# Nanobody swaps against an archaeal DUF3795 protein

A tryptophan set in a loop marks the site that this nanobody (VHH) faces on its target, a DUF3795 domain-containing protein from Archaea. The site also holds a second tryptophan, a phenylalanine, a methionine and a stretch rich in charged side chains. All structures and outcomes here come from computation, not measurement.

Target sequence: MSNLFSPCGINCAACPWYKGEMEPQCAGCYAVEGKPFWGTCEAFSCAAEHGVEHCGLCSDFPCREFMTRYDPREGPENALMRAGLLAYRAKYGDEEALELLEKAESYEKPE

Starting nanobody: QVQLVESGGGVVQPGRSLRLSCAASGFTSRVVVMGWYRQAPGKQRELVARININDGETNYADSVKGRFTISRDNSKNTMYLQMNSLKPEDTAVYYCAAFEIYRELPPLPHWGQGTQVTVSS

Predicted starting complex, target first:
């Protein structure tokens, strides 16, 4: 289990709150048990109520509620990316998902 | 578009007071926290005070506790920082900040342009 993943597939390694670039620093969803400094996280509570570590392990995944958790000014690309990450995580585990995430963050396109 | 406009900065002698104001507008979603940050020359931006919009809970940096007070006027969407017993160490650019959230996504920070506070004899 990794503090670098949220139950809803947010990449904590890229988040300025988790990285300590902002105050207060976020300790990660599991460390704060779904109660970050800004309130109570409904996605964390939902995963806990379904008895799963993250949304990708839920029998209803990907549910409509998950796929609509995106900023409408930015569009659904973020939700699609988080869904793919959680599907990979569910099948291959945290370590494999973290390796892919690190590769994506440092990826330089060939040319 | 979101706008945060600070006012009230200036040059004062040690021991005096200033009151900063921040007028906020243009949010399209829920603001969950507002606060004041400051940056002295050669230093990183640091939290001074923040206020939780829902329950009014406040937090202060240790260096300003007992001297600074954050407050908010809900009817005008204006935030204030009352700065008493000012010290030369308080010299910095002070930034108003607001954290806007959409559902459970990480908050999106918004910053004002900053207002200079200089404390010198």
């Amino acid at each position: 289990m990794s503090n670098l993943f949220s139950p809803c597939g947010i990449n904590c390694a890229a988040c300025p709150w988790y990285k300590g670039e902002m105050e207060p620093q976020c300790a990660g969803c599991y460390a704060v048990e779904g109660k970050p400094f800004w309130g109570t996280c409904e996605a964390f509570s939902c995963a806990a109520e379904h008895g799963v570590e993250h949304c990708g392990l839920c029998s209803d995944f990907p549910c409509r509620e998950f796929m609509t958790r995106y900023d409408p000014r930015e569009g659904p690309e973020n939700a699609l990316m988080r869904a793919g990450l959680l599907a990979y995580r569910a099948k291959y585990g945290d370590e494999e998902a973290l390796e892919l995430l690190e590769k994506a963050e440092s990826y330089e396109k060939p040319e | 578009q979101v706008q945060l406009v600070e006012s009230g900065g200036g040059v004062v002698q040690p021991g005096r007071s200033l009151r900063l104001s921040c007028a906020a507008s243009g949010f399209t979603s829920r603001v969950v926290v507002m606060g004041w940050y400051r940056q002295a020359p050669g230093k990183q931006r640091e939290l001074v005070a923040r206020i939780n919009i829902n329950d009014g809970e406040t937090n202060y940096a240790d260096s300003v506790k007992g001297r600074f007070t954050i407050s908010r006027d809900n009817s005008k969407n204006t935030m204030y920082l009352q700065m008493n017993s000012l010290k030369p160490e308080d010299t910095a650019v002070y930034y108003c900040a607001a954290f806007e959230i959409y559902r459970e996504l990480p908050p999106l920070p918004h910053w004002g342009q900053g207002t200079q506070v200089t404390v010198s004899s």

Residues are numbered sequentially along each chain, not by an antibody scheme. At the start, the binder's CDR3 loop spans target W17 and W38 and reaches the charged stretch from E65 to R73. CDR1 meets target F37 and W38, while CDR2 and the framework cover target M22, E23 and P24. Each trial is made from, and compared with, the best design so far, called the parent.

## Trial 1: V32F+P106F

Q: What happens with phenylalanine in both CDR1 and CDR3?

A: V32F+P106F ranks worse than the parent. Binder V32 originally rests on target W38, and P106 on target I10 and C15. The variant cannot be placed reliably, so its contacts are unknown. The larger rings may crowd the interface, but neither swap can be blamed separately.

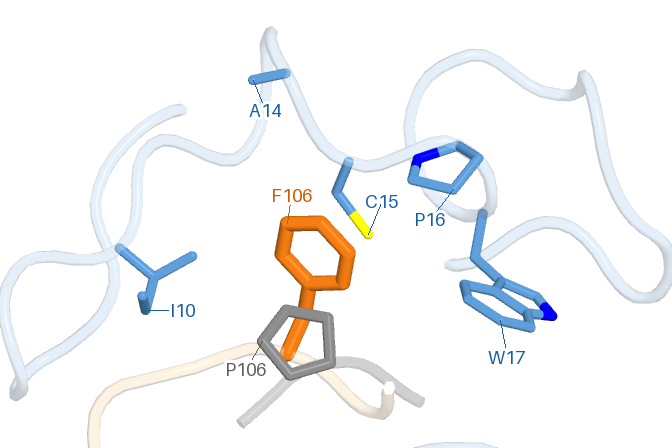
P106F beside target I10, C15 and W17, with the old side chain gray, the new one orange and target residues blue. Each close-up shows one of several predicted models, with close polar atoms joined by dashes; the discussion ignores those that don't recur across predictions.

## Trial 2: E104A

Q: How does trimming a CDR3 glutamate to alanine affect the design?

A: E104A is computed to be unfavorable. The glutamate lies against target C41, E42 and A43, hydrogen-bonds to the E42 backbone despite their shared charge, and forms a salt bridge with target R69. Alanine cannot make those side-chain bonds, but the model gives no dependable pose, so the cause stays uncertain.

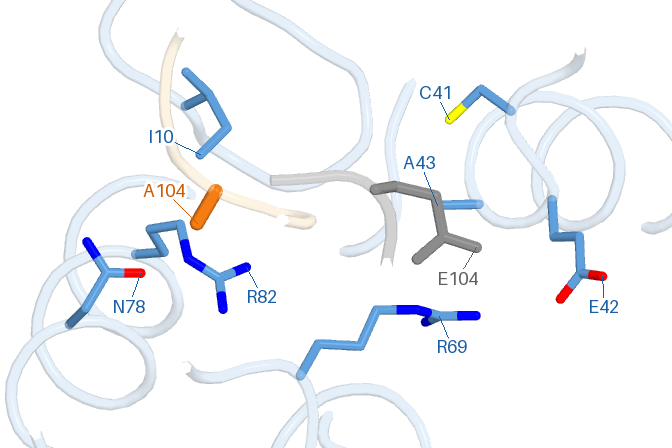
E104A laid onto the parent's pose, near target C41, E42, A43 and R69.

## Trial 3: V33L+P107H

Q: What follows from leucine in CDR1 and histidine in CDR3?

A: V33L+P107H ranks about the same, and the parent stays. Leucine contacts target F37 as valine does. Binder P107 sits against target W17 and W38, with a backbone hydrogen bond to W17, whereas histidine touches and hydrogen-bonds to target D71. The new contact may offset the loss of the old ones.

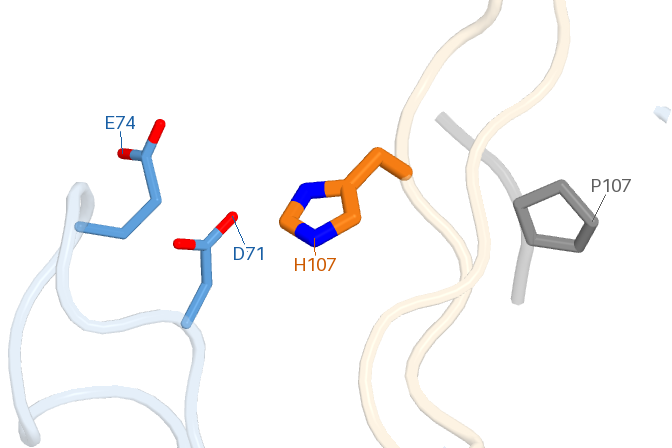
P107H near target D71 and E74, with the old binder laid onto the new pose.

## Trial 4: F99V+E104G

Q: What if two CDR3 side chains shrink together?

A: F99V+E104G is computed to be roughly neutral and is not kept. Binder F99 spans target W17, M22 and F37, while valine reaches only W17. Glycine gives up the salt bridge to target R69 and just grazes C41. However, binder R103 and L105 gain contacts with R69, so a more flexible loop may be compensating.

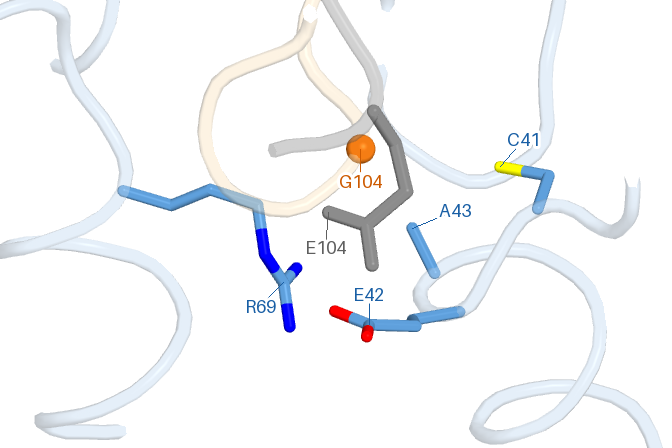
E104G beside target C41, E42, A43 and R69.

## Trial 5: T28E+P106R

Q: How do new charges in CDR1 and CDR3 fare?

A: T28E+P106R leaves the ranking about level, so the parent stands. Binder E28 turns a faint contact with target R73 into a salt bridge. R106 leaves target I10, keeps C15, and adds W17 and a hydrogen bond to the N11 backbone. Losses elsewhere, including binder V33 against target F37, may cancel these gains.

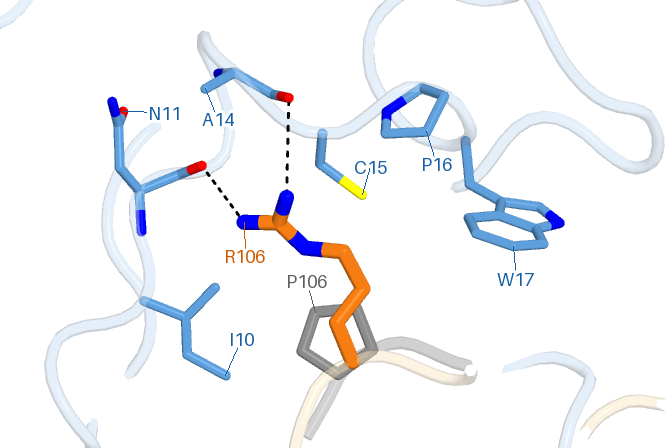
P106R among target I10, N11, C15 and W17.

## Trial 6: R50F

Q: What does phenylalanine do in place of a CDR2 arginine?

A: R50F ranks better and becomes the parent. Both side chains lie against target P24, and an aromatic face plausibly suits that proline's nonpolar ring. The contacts alone do not explain the gain: the only other change is a lost hydrogen bond from binder E104 to the target E42 backbone.

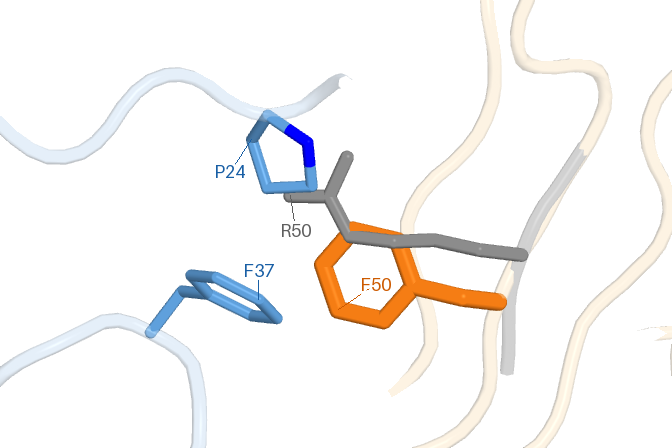
R50F beside target P24 and F37.

## Trial 7: Y102K

Q: What is the effect of exchanging a CDR3 tyrosine for lysine?

A: With Y102K, the design is less likely to bind, by the model. In this parent, the tyrosine lies along target D71, P72 and R73 and hydrogen-bonds to R73. Lysine only skims target Y70 through P72, and binder R103 loses its salt bridge to target E65. Another positive charge may be unwelcome near target R69 and R73.

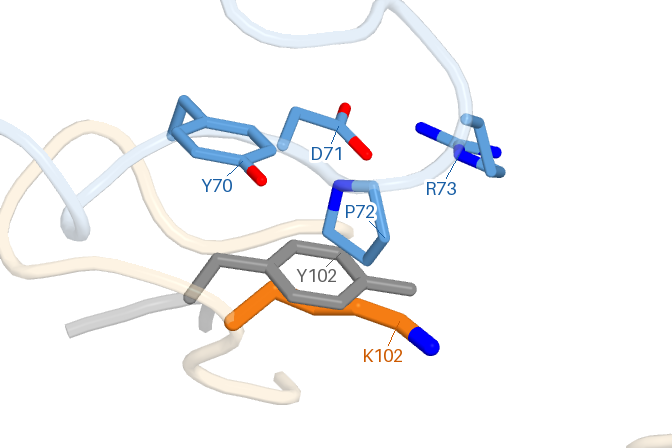
Y102K beside target Y70, D71, P72 and R73.

## Trial 8: V32I

Q: How does the design respond to one more carbon in CDR1?

A: V32I ranks worse. Either side chain contacts target W38, but the surroundings change. Target F37 loses its backbone hydrogen bond with binder N52 and its contact with F99, though it gains binder F50. The extra bulk may nudge neighboring residues out of place, which would also fit the result with V32F.

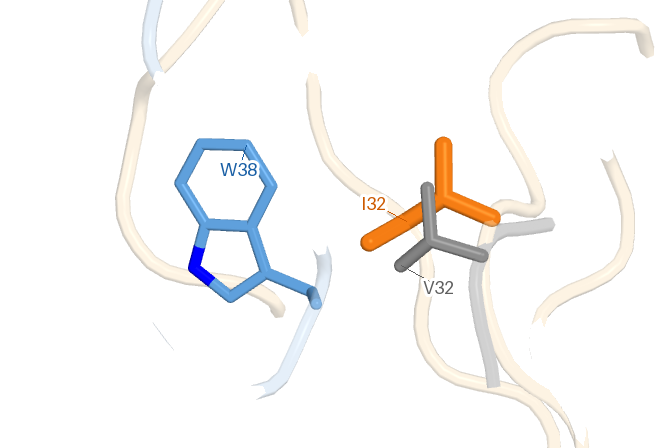
V32I beside target W38.

## Trial 9: Y102L+R103Y

Q: What comes of leucine and tyrosine at adjacent CDR3 positions?

A: Y102L+R103Y is about as likely to bind as the parent, by the model, and is set aside. Leucine makes no lasting target contact. Y103 stays against target R69, losing the salt bridge to E65 and the hydrogen bond to T68. It also removes a positive charge beside R69, a relief that may balance the losses.

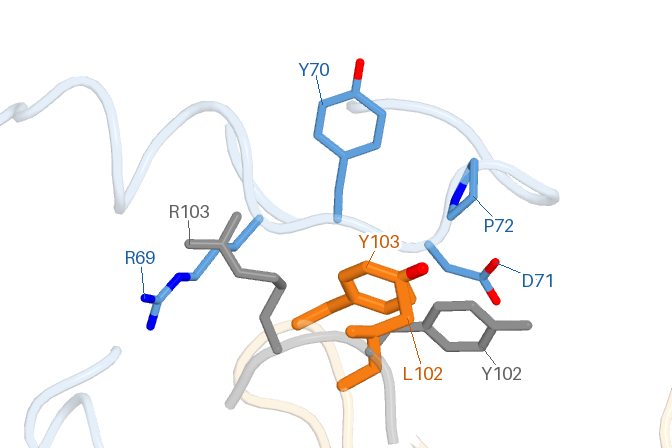
Y102L+R103Y near target R69, Y70, D71 and P72, with the old binder laid onto the new pose.

## Trial 10: N52I+I101T

Q: What if CDR2 gains an isoleucine while CDR3 trades one for threonine?

A: N52I+I101T is computed to be favorable, and both swaps carry forward. Binder position 52 gives up its hydrogen bond to the target F37 backbone and only brushes P24. The smaller T101 largely withdraws from target W38.

Elsewhere, binder R30 gains a hydrogen bond to the target W38 backbone, F50 reaches target E23, and the E100 backbone bonds to target R73. Since both swapped residues touch less, the benefit may come from the binder settling differently. Neither swap can be credited alone.

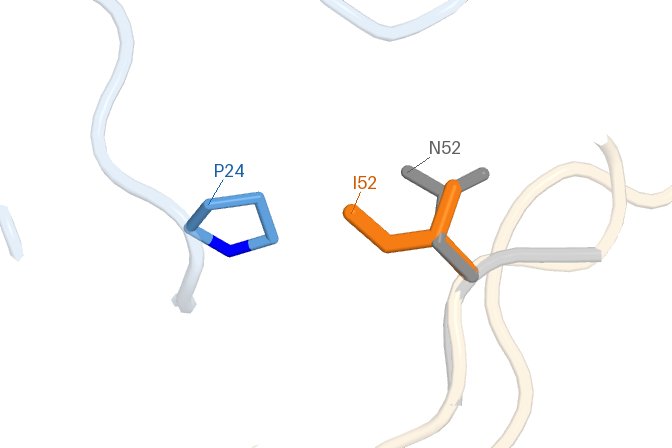
N52I near target P24, with the old binder laid onto the new pose.

## Trial 11: R30L+V33L

Q: How do two leucines in CDR1 fare?

A: R30L+V33L makes binding more likely, by the model, and gives the next parent. Binder L30 loses arginine's hydrogen bond to the target W38 backbone and finds no stable partner, while L33 keeps the contact with target F37. In CDR3, L105 gains target I10 and loses D71. These changes offer no clear explanation and do not separate the two swaps.

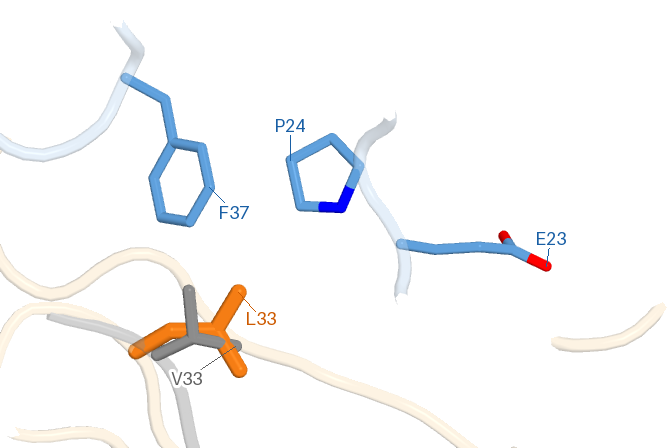
V33L beside target E23, P24 and F37.

## Trial 12: F99V

Q: What does valine at binder position 99 do on its own?

A: F99V ranks far worse. Phenylalanine bridges target W17 and M22, but valine reaches only W17. Binder L105 also loses target I10, and L108 loses target D71. The ring probably supports CDR3 by filling this nonpolar patch. The same swap is tolerated in trial 4, so its cost seems to depend on the parent or on having glycine at 104.

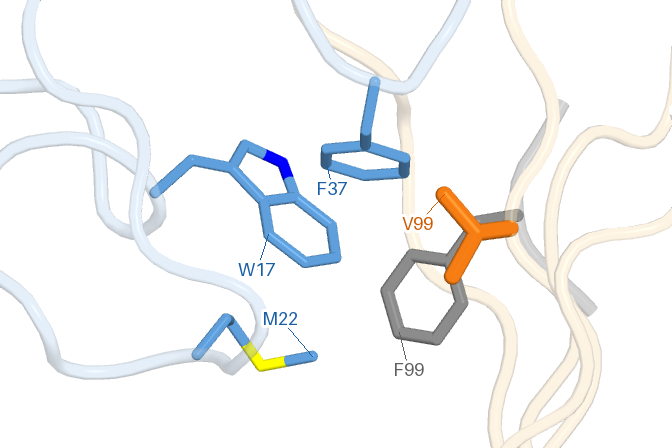
F99V beside target W17, M22 and F37.

## Trial 13: P107W+L108W

Q: What happens with consecutive tryptophans in CDR3?

A: P107W+L108W is computed to be strongly unfavorable. Binder W107 scarcely reaches target W17, losing proline's backbone hydrogen bond there and its contact with W38. L108 lies along target D71, R73 and E74, whereas W108 keeps only R73, without the backbone hydrogen bond. The large rings probably prevent the loop from seating closely.

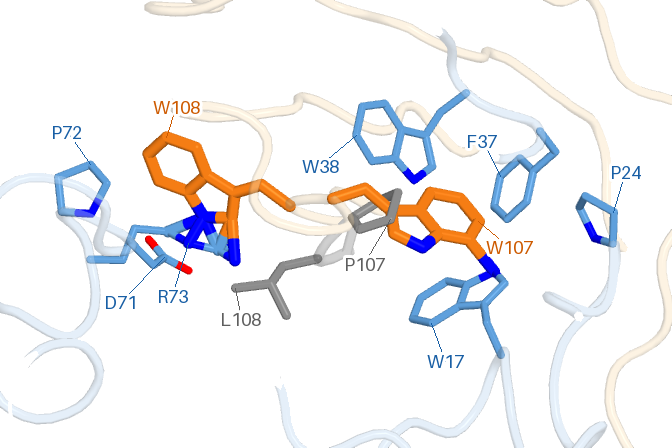
P107W+L108W among target W17, W38, D71 and R73.

## Trial 14: P107L

Q: How does leucine compare with proline at binder position 107?

A: P107L leaves the design far less likely to bind, by the model. Leucine touches target W17, F37 and W38, but the backbone hydrogen bond to W17 disappears and the binder shifts. Backbone bonds from binder E100 and R103 to target R73 and R69 go too. Proline likely sets a useful loop shape, and leucine lacks the alternative polar contact that histidine finds in trial 3.

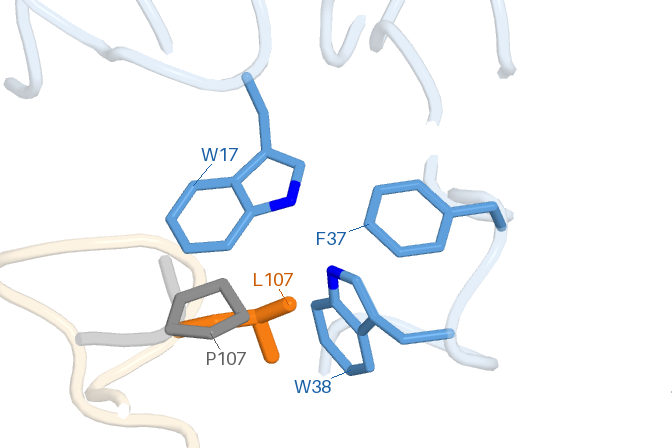
P107L beside target W17, F37 and W38.

## Trial 15: F50R+E104G

Q: What if arginine returns to CDR2 while glycine enters CDR3?

A: F50R+E104G ranks level with the parent, which is retained. Binder R50 keeps target P24 and forms a salt bridge with E23. Glycine sheds contacts with target T40 and C41, but keeps the backbone hydrogen bond to W38 and removes a negative charge near E42. Better charge pairing may make up for the lost packing.

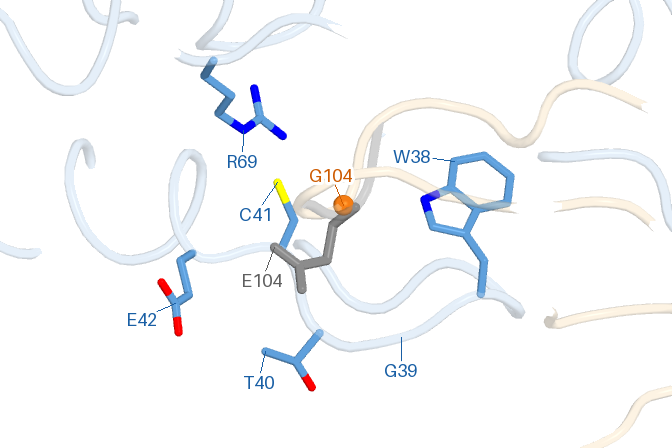
E104G near target W38, T40, C41 and E42.

## Trial 16: T101Y+R103Q

Q: What do tyrosine and glutamine do together in CDR3?

A: T101Y+R103Q ranks much worse. Tyrosine presses on target W38, which threonine hardly reaches. Glutamine touches target A43 and R69 but loses the salt bridge to E65 and the backbone bond to R69, and the binder changes position. Because trial 9 tolerates losing that salt bridge, bulk at 101 is a plausible cause, though it is not tested alone.

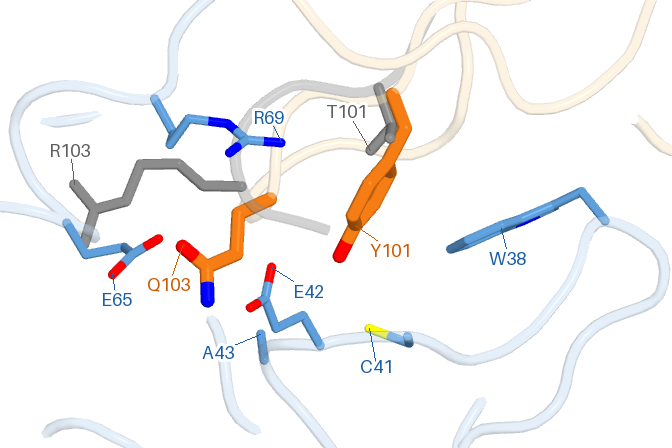
T101Y+R103Q near target W38, A43, E65 and R69, with the old binder laid onto the new pose.

## Trial 17: F50H+P106F

Q: How does histidine in CDR2 combine with phenylalanine in CDR3?

A: F50H+P106F is computed to be unfavorable. Histidine keeps target E23 but loses P24. F106 adds target P16 and W17 to proline's contacts with I10, C15 and W38. Losing the P24 contact or proline's rigidity may outweigh that extra coverage.

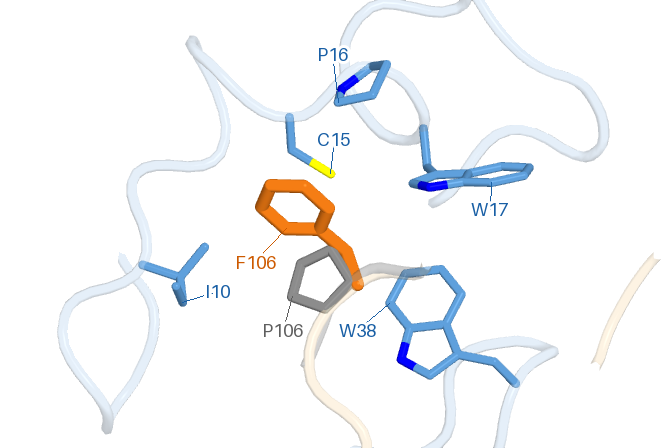
P106F among target I10, C15, P16, W17 and W38.

## The resulting design

The best design overall comes from trial 11. It carries R30L+V33L+R50F+N52I+I101T and ranks far better than the start, with a confidently predicted interface.

Final sequence: QVQLVESGGGVVQPGRSLRLSCAASGFTSLVVLMGWYRQAPGKQRELVAFIIINDGETNYADSVKGRFTISRDNSKNTMYLQMNSLKPEDTAVYYCAAFETYRELPPLPHWGQGTQVTVSS

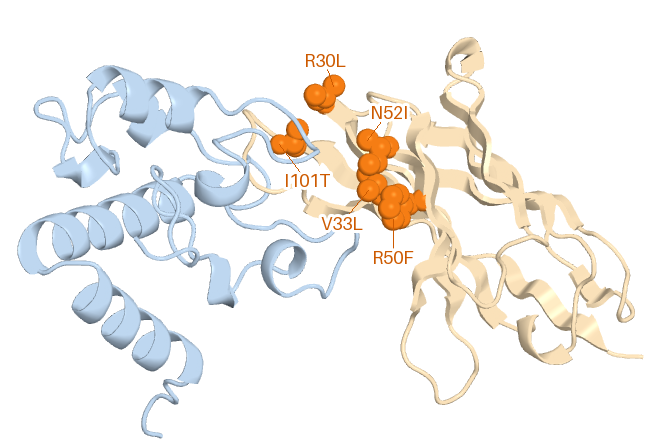
The whole final complex, with the target pale blue, the binder pale orange and side chains that differ from the start as orange spheres.

## What this target wants from a binder

The predictions favor a CDR3 that fits closely over the target's nonpolar residues: an aromatic F99 across target W17 and M22, and compact prolines at 106 and 107 against target I10, C15, W17 and W38. Binder Y102, L105 and L108 lie along the target's R69 to E74 loop, where binder backbone hydrogen bonds engage R69 and R73. The charges at binder 103 and 104 appear negotiable, since tyrosine and glycine respectively are tolerated in paired swaps, although alanine alone at 104 is not.

Outside CDR3, the model prefers a small valine at 32 against target W38 and an aliphatic side chain at 33 against target F37. Phenylalanine at 50 suits target P24, though arginine paired with G104 ranks similarly when it reaches target E23. N52I+I101T and R30L+V33L are supported only as pairs.

The predictions argue against enlarging binder V32, shrinking F99 on its own, or placing lysine at 102 or leucine at 107. Pairs that bring tyrosine to 101, phenylalanine to 106, or tryptophan to 107 and 108 also rank worse. On this target, preserving how CDR3 sits appears to matter more than touching additional residues.